Student: A tryptophan stands out in this largely helical site on a putative DNA-binding domain-containing protein from Rhodanobacteraceae. What does the starting nanobody touch there?

Target sequence: MSGLRAMQRQLADALRADAMPHLASLHGDGVADATSRLAVYHHGYRLRLVEALRTEFPGLALLAGKRFANVLHDYVTAHPSTHFNIRWHGEGLADFLAYASPWCERPALAEMAQLDWAISTAFDAADHPTITASELAHVPPDGWATLRLHPLPHARVLRVTHNIAALRRAADRGTARPALRRLRQPRHLLVWRPALEVRYRPVAPAEFPALQAALHGETFAKLCERLAQRHGARSALPRMAALLGQWMNEGLIGRLDTT

Starting nanobody: DVQLVESGGGLVQPGGSLRLSCAASGFTVSDYTSGWFRQAPGKEREFIGTIGSKYGSAWYAVSEKGRFTISRDNSKNTLYLQMNSLRPEDTAVYYCARRDPGLLDLDFAYWGQGTLVTVSS

The two are predicted to dock like this:
């Protein structure tokens, strides 16, 4: 029993460390036989990891095409898991694509991996209630300046320079891949899950300063100041009111903080 | 306020090892992606690697080839950079940094002041 438990532990450690030569103590009719059995198991584990990442990164799979397997193999080789939970191994994929040759030469890959990961983490996030119109109506007039509007905890905004959203939609719908196109100027995408389904949409340039401030936990007064800086003081409050109505309709705000 | 304070730099001989620390205050390190960077005199800031928020997965620039290890101690709210087999080319000011909350931008918003590492015989 202890010998079998020790072997199981060694196999698990080898898979995490991607190491083969330290398992010569495994029993068999020789070191070559034990190494062969571990190599088969190790190969199977890497295939399972690649398949899990393929499931979590469907946009990247569509964008990378036949190179997707190379992306995942390079990534898995460079990043041996330090934890047994395969589902979270994808956390570093966008950074890998942004900084590792040759993938860093194609910024759309990192951008797509960011969107895929944001969608995956929003899908897996704990359910969180959204605020109601009644809750907002109960904020006293003198509390508005210091009010903080907290988006859902899983809400994320990412910066894109390519038509990443269109490519992800094609992957989700199983339709033909659109041509990869550079945008005339960088844009932002919002990802959140207000009910049962993850949503994502472009963030208008007029919206972004207020949305960013809300994500940073800034006060309603500060949100209005940021809109005033972009659009002028006269239009700041009506614009903020319109954005607040939009955010309420979209189920973006999860908590109010009046202190 | 968010603060990052690097320490552990100094003079070390080629082939030596050094562990840098980054003490964080004003936030919990396990809630954010953090990174290590360095800047040699007269050069642009260079990416070393990142450590992810939830599971602490670390990724490194290919040029480091396993010499550097990023880790985190959540009980001390501290990030570490273990550097082995140091070379004179590793002489630089080393910085830790943190990303913005809620933004998946690859840029880092909060930076420490840096700690100097000199590799010289």
């Amino acid at each position: 029993m202890s010998g079998l438990r020790a072997m199981q532990r060694q196999l698990a450690d080898a898979l995490r460390a991607d190491a083969m030569p330290h398992l010569a103590s495994l029993h068999g009719d020789g070191v070559a036989d034990a190494t062969s059995r571990l190599a088969v198991y190790h190969h199977g584990y890497r295939l399972r990891l690649v398949e899990a990442l393929r499931t979590e990164f469907p946009g990247l799979a569509l964008l990378a095409g036949k190179r997707f397997a190379n992306v995942l193999h390079d990534y898995v080789t460079a990043h041996p898991s330090t934890h047994f939970n395969i589902r979270w191994h994808g956390e570093g994929l966008a950074d890998f694509l942004a900084y590792a040759s040759p993938w860093c030469e194609r910024p759309a890959l990192a951008e797509m991996a960011q969107l895929d990961w944001a969608i995956s983490t929003a899908f897996d996030a704990a359910d969180h209630p959204t605020i109601t119109a009644s809750e907002l109506a109960h904020v006293p007039p003198d509390g508005w300046a210091t009010l903080r509007l907290h988006p859902l905890p899983h809400a994320r905004v990412l910066r894109v320079t390519h038509n990443i959203a269109a490519l992800r939609r094609a992957a989700d719908r199983g339709t033909a891949r659109p041509a990869l196109r550079r945008l005339r100027q960088p844009r932002h995408l919002l990802v959140w899950r207000p009910a049962l389904e993850v949503r994502y949409r472009p963030v208008a340039p007029a919206e972004f300063p207020a949305l960013q401030a809300a994500l940073h936990g800034e006060t309603f007064a500060k949100l209005c100041e940021r809109l005033a800086q972009r659009h002028g003081a006269r239009s700041a409050l009506p614009r903020m009111a319109a954005l607040l109505g939009q955010w309420m309709n979209e189920g973006l705000i999860g908590r109010l903080d009046t202190t | 306020d968010v603060q990052l304070v690097e320490s552990g730099g100094g003079l070390v001989q080629p082939g030596g090892s050094l562990r840098l620390s980054c003490a964080a205050s004003g936030f919990t390190v396990s809630d954010y992606t953090s990174g290590w960077f360095r800047q040699a005199p007269g050069k642009e800031r260079e990416f070393i690697g990142t450590i992810g928020s939830k599971y602490g997965s670390a990724w490194y620039a290919v040029s480091e080839k396993g010499r550097f290890t990023i880790s985190r101690d959540n009980s001390k709210n501290t990030l570490y950079l273990q550097m082995n087999s140091l070379r004179p080319e590793d002489t630089a000011v080393y910085y830790c940094a943190r990303r913005d909350p809620g933004l998946l931008d690859l840029d880092f918003a909060y930076w420490g002041q840096g700690t100097l590492v000199t590799v010289s015989s």

Tutor: That tryptophan, Trp88, meets the binder's CDR2, as does nearby target Glu91. CDR3 reaches target Asp95 and pairs with the target strand at Val157. All structures and binding effects here are computed rather than measured, so they may be mistaken.

Student: Summarise what phenylalanine in place of Lys54, in CDR2, does to binding.

Tutor: Predicted binding is unaltered. The backbone hydrogen bond to target Glu91 survives, and the ring adds contact with target Thr121 without evident benefit. The starting design remains the current lead.

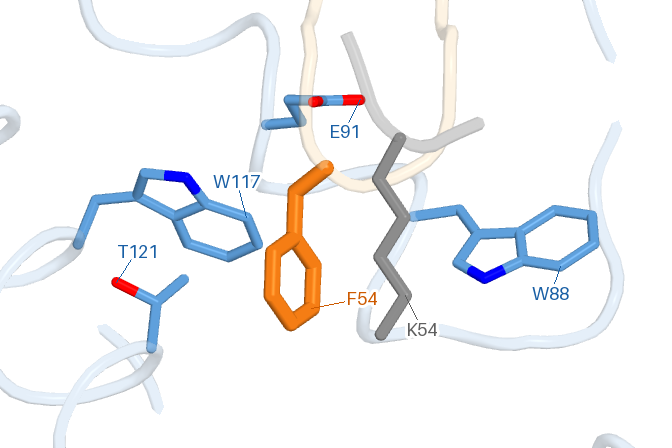
Phenylalanine (orange) in place of Lys54 (gray), with target Trp88, Glu91 and Thr121 in blue. Each close-up shows one of several predicted models, with close polar atoms joined by dashes; only those that persist from model to model count as bonds in the text.

Student: Does arginine in place of Ser53 favour or disfavour binding?

Tutor: Neither, as modelled, so it is not kept. This CDR2 position loses its backbone hydrogen bond to target Glu91 and brings a positive charge near target Arg156. A new hydrogen bond from binder Asp100 to target His216 may compensate.

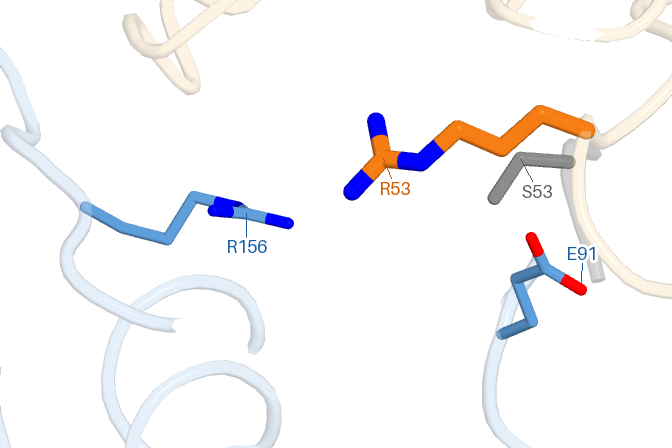
Arginine in place of Ser53, with target Glu91 and Arg156.

Student: Is binding lost with arginine in place of Lys54 plus glycine in place of Tyr55?

Tutor: No, it is predicted to be preserved, and the current lead stays. Arg54 gives up the backbone bond to target Glu91 but takes over the tyrosine's contact with target Trp88, while the Gly55 backbone bonds to target His83. These changes may cancel out.

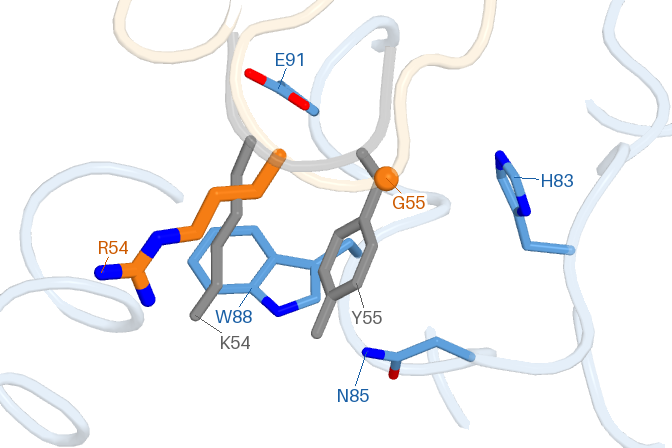
Arginine in place of Lys54 and glycine in place of Tyr55, with target His83, Trp88 and Glu91.

Student: Would the nanobody bind better or worse with tyrosine in place of Gly52?

Tutor: Better, by prediction. Glycine only grazes target Glu91, whereas tyrosine lies against the target helix at Glu91 and Gly92 and hydrogen-bonds to its Asp95. Having no side chain, Gly92 probably leaves room for a ring. Binder Ser57 now bonds to Glu91, while the backbones of binder Ser53 and Lys54 let go. This mutant becomes the current lead.

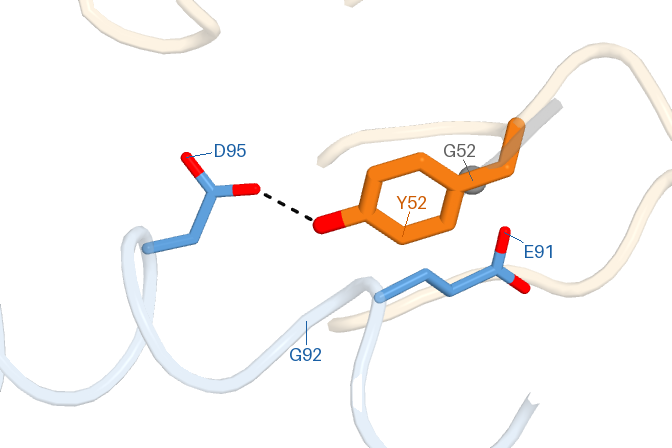
Tyrosine in place of Gly52, with target Glu91, Gly92 and Asp95.

Student: How does alanine in place of Tyr52 fare against the current lead?

Tutor: It is predicted to fare worse. Alanine still touches target Glu91, but a methyl group seems too small to cover target Gly92 and cannot hydrogen-bond to target Asp95.

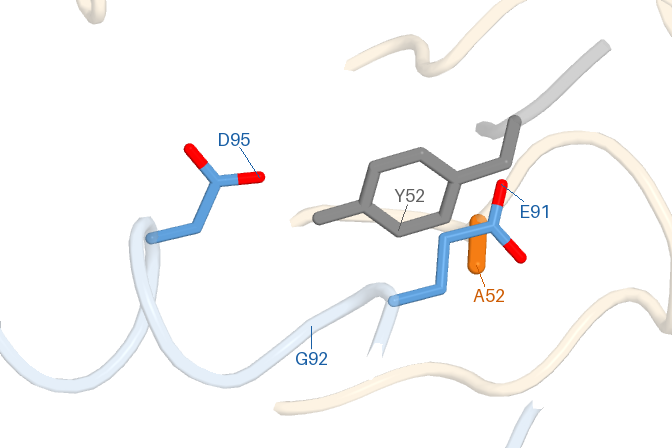
Alanine in place of Tyr52, with target Glu91, Gly92 and Asp95.

Student: Sum up the effect of leucine in place of Tyr52.

Tutor: Reduced binding is expected. Leucine keeps the contacts with target Glu91 and Gly92 but lacks the bond to target Asp95. Bulk alone therefore seems insufficient, and the flat ring, its hydroxyl or both may matter. Tyr52 stays.

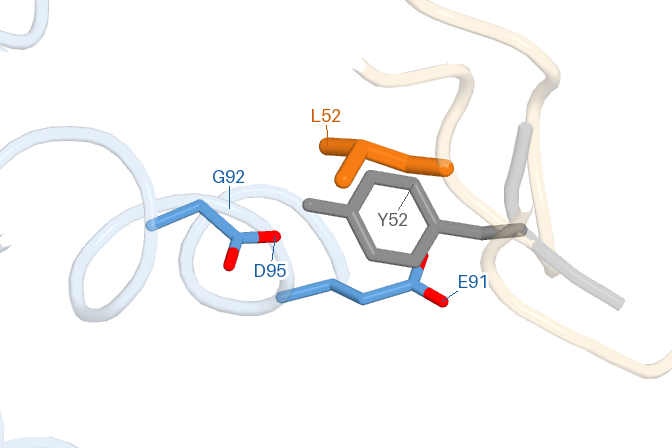
Leucine in place of Tyr52, with target Glu91, Gly92 and Asp95.

Student: Does glutamate in place of Leu106, in CDR3, favour or disfavour binding?

Tutor: It disfavours predicted binding and is dropped. Leucine rests against target Gln114, while glutamate only brushes target Ala98 and Tyr99. Lost packing, and the cost of drawing a charge out of water without a partner, are plausible reasons.

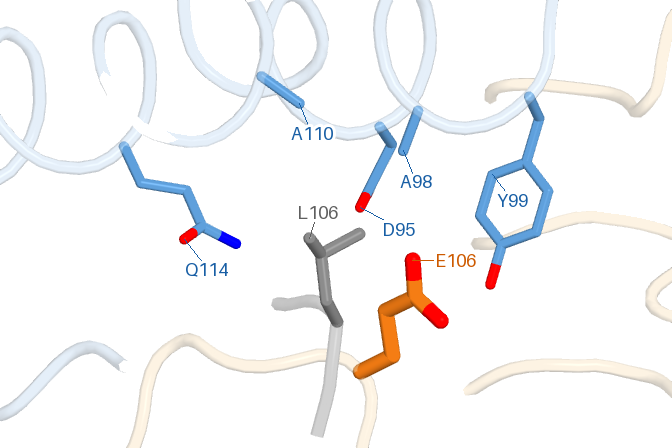
Glutamate in place of Leu106, with target Ala98, Tyr99 and Gln114.

Student: Is binding lost with leucine in place of the binder's Arg99?

Tutor: Yes, predicted binding declines sharply, so arginine stays. This CDR3 residue forms a salt bridge with target Asp95, which uncharged leucine cannot make. That is the likely cause, though the mutant cannot be placed reliably on the target, leaving its contacts unknown.

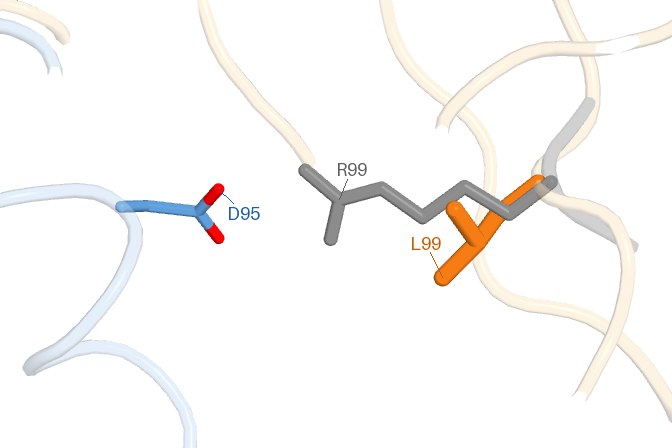
Leucine in place of Arg99, overlaid on the earlier design's pose, with target Asp95.

Student: Is binding better or worse with glutamate in place of Pro101 and valine in place of Gly102?

Tutor: Better, as computed, and both CDR3 mutations join the current lead. Proline skims target Arg156, Leu215 and His216, whereas the Glu101 backbone hydrogen-bonds to Arg156. Val102 keeps glycine's backbone pairing with target Val157 and adds side-chain contact with Leu215 and His216. The added bond or the nonpolar cover could each help, but neither mutation can take the credit alone.

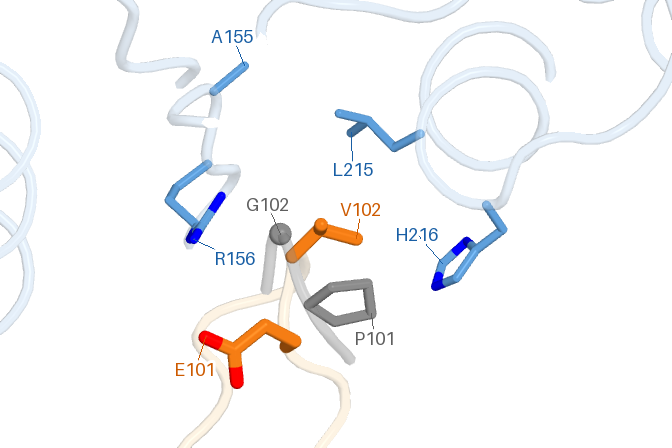
Glutamate in place of Pro101 and valine in place of Gly102, with target Arg156, Leu215 and His216.

Student: How does the mutant with leucine in place of Ser57 and threonine in place of Leu106 fare?

Tutor: About equally in the predictions, so neither is kept. In CDR2, Leu57 still touches target His83 but loses serine's hydrogen bonds to it and to target Glu91. Thr106 stays against target Ala94, trades target Gln114 for Ala98, and bonds through its backbone to target Tyr99. In this pairing, a small neutral residue seems tolerable at 106.

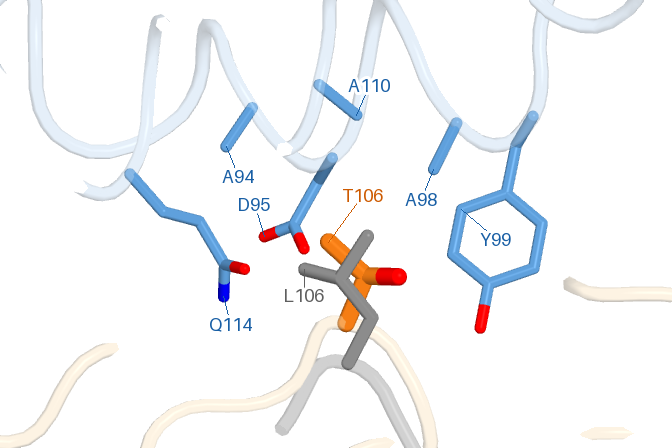
Threonine in place of Leu106, with target Ala94, Ala98, Tyr99 and Gln114.

Student: What is the binding consequence of tryptophan in place of Val102?

Tutor: Essentially none is predicted, and valine stays. Tryptophan retains the pairing with target Val157 and the contacts with target Leu215 and His216, adding a hydrogen bond to the Leu215 backbone. However, binder Leu103 loses touch with target Phe208, Gln212 and His216, so the large ring may gain at its neighbour's expense.

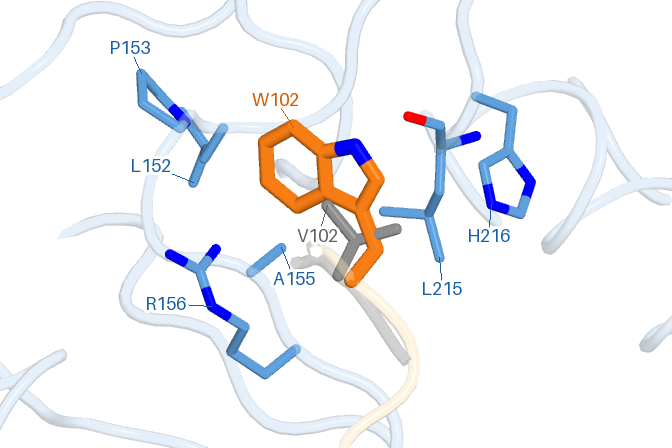
Tryptophan in place of Val102, with target Arg156, Leu215 and His216.

Student: Does threonine in place of Tyr55 favour or disfavour binding?

Tutor: It favours modelled binding and enters the current lead. Tyrosine leans on target His83 and Trp88. Threonine keeps Trp88 and settles against target Glu91, hydrogen-bonding through both backbone and side chain, so a short polar residue may suit that carboxylate. Meanwhile, binder Tyr52 switches its hydrogen bond from target Asp95 to target His79, and framework Phe37 meets target Tyr99, so the benefit may be spread out.

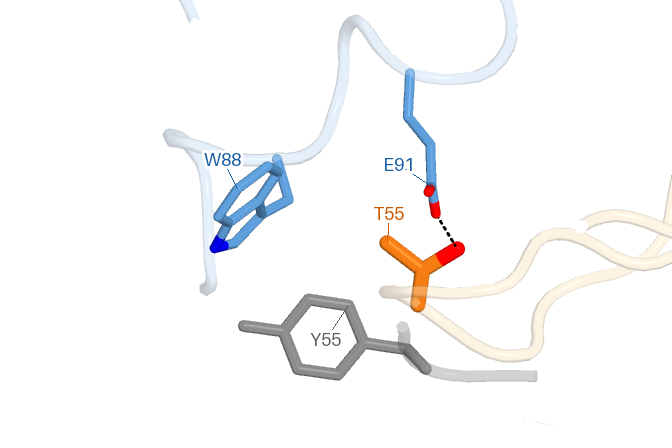
Threonine in place of Tyr55, with the old binder overlaid on the new pose beside target Trp88 and Glu91.

Student: Is binding lost with arginine in place of Lys54, this time by itself?

Tutor: Yes, computed binding declines, so lysine stays. Here it touches target Trp88 and Glu91 and bonds to Glu91 through its backbone. Arginine keeps only Trp88, and binder Tyr52 and Phe37 lose target His79 and Tyr99, respectively. Since arginine is tolerated alongside Gly55 in the earlier mutant, the penalty probably depends on the surrounding loop.

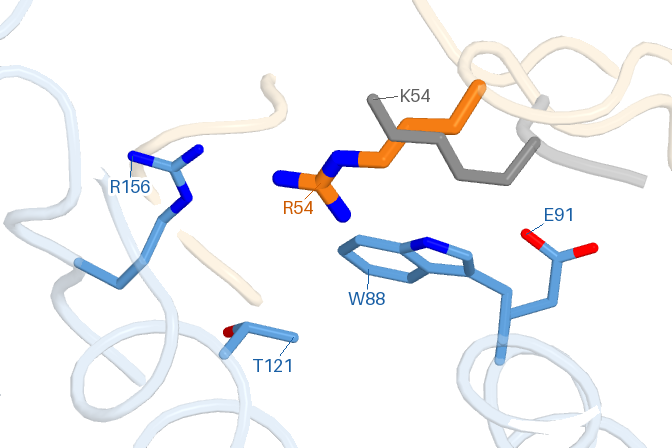
Arginine in place of Lys54, with target Trp88 and Glu91.

Student: Would binding be better or worse with isoleucine in place of Leu103, in CDR3?

Tutor: Better, by prediction, and it is kept. Both side chains nestle against target Val157, Phe208 and Gln212, a largely nonpolar patch, but binder positions 102 and 103 both lose contact with target His216. The contacts don't explain the gain.

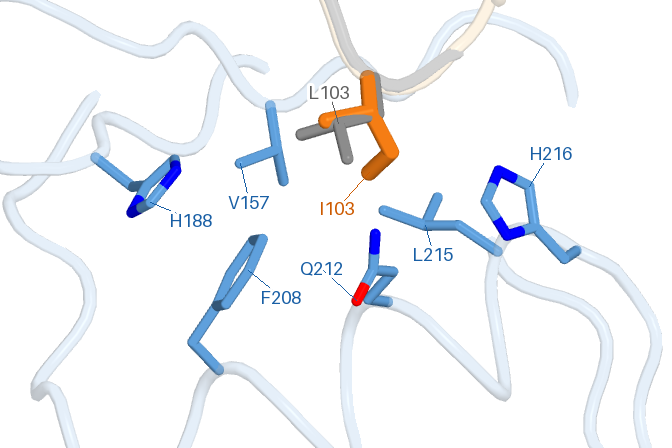
Isoleucine in place of Leu103, with target Val157, Phe208, Gln212 and His216.

Student: Which design ranks best overall?

Tutor: The one carrying Tyr52, Thr55, Glu101, Val102 and Ile103. Its interface is modelled with confidence, and it is predicted to bind far better than the start.

Its sequence: DVQLVESGGGLVQPGGSLRLSCAASGFTVSDYTSGWFRQAPGKEREFIGTIYSKTGSAWYAVSEKGRFTISRDNSKNTLYLQMNSLRPEDTAVYYCARRDEVILDLDFAYWGQGTLVTVSS

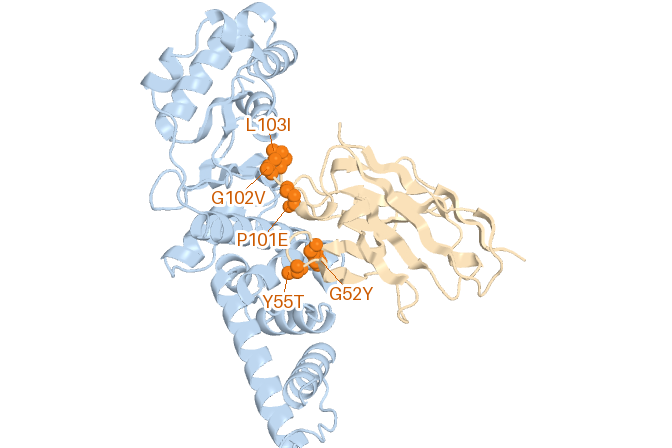
The final complex, with the target pale blue, the binder pale orange and side chains that differ from the start as orange spheres.

Student: What does this target want from a binder?

Tutor: Around target Glu91 and Asp95, the predictions favour a binder with Arg99 for the salt bridge, Tyr52 for a hydrogen-bonding ring, and short, polar Thr55 beside Lys54. Binder Phe37, Phe47, Trp59 and Phe108 surround target Tyr99, though no mutant tests them.

Along the target strand, they favour backbone pairing through binder Val102 and Leu104, with Glu101 accompanying Val102 and branched, nonpolar Ile103 against target Phe208. They argue against leucine at binder position 99, glycine or aliphatic side chains at 52, glutamate at 106, and arginine at 54 beside Thr55. Extra aromatic bulk at 54 or 102 brings no predicted gain.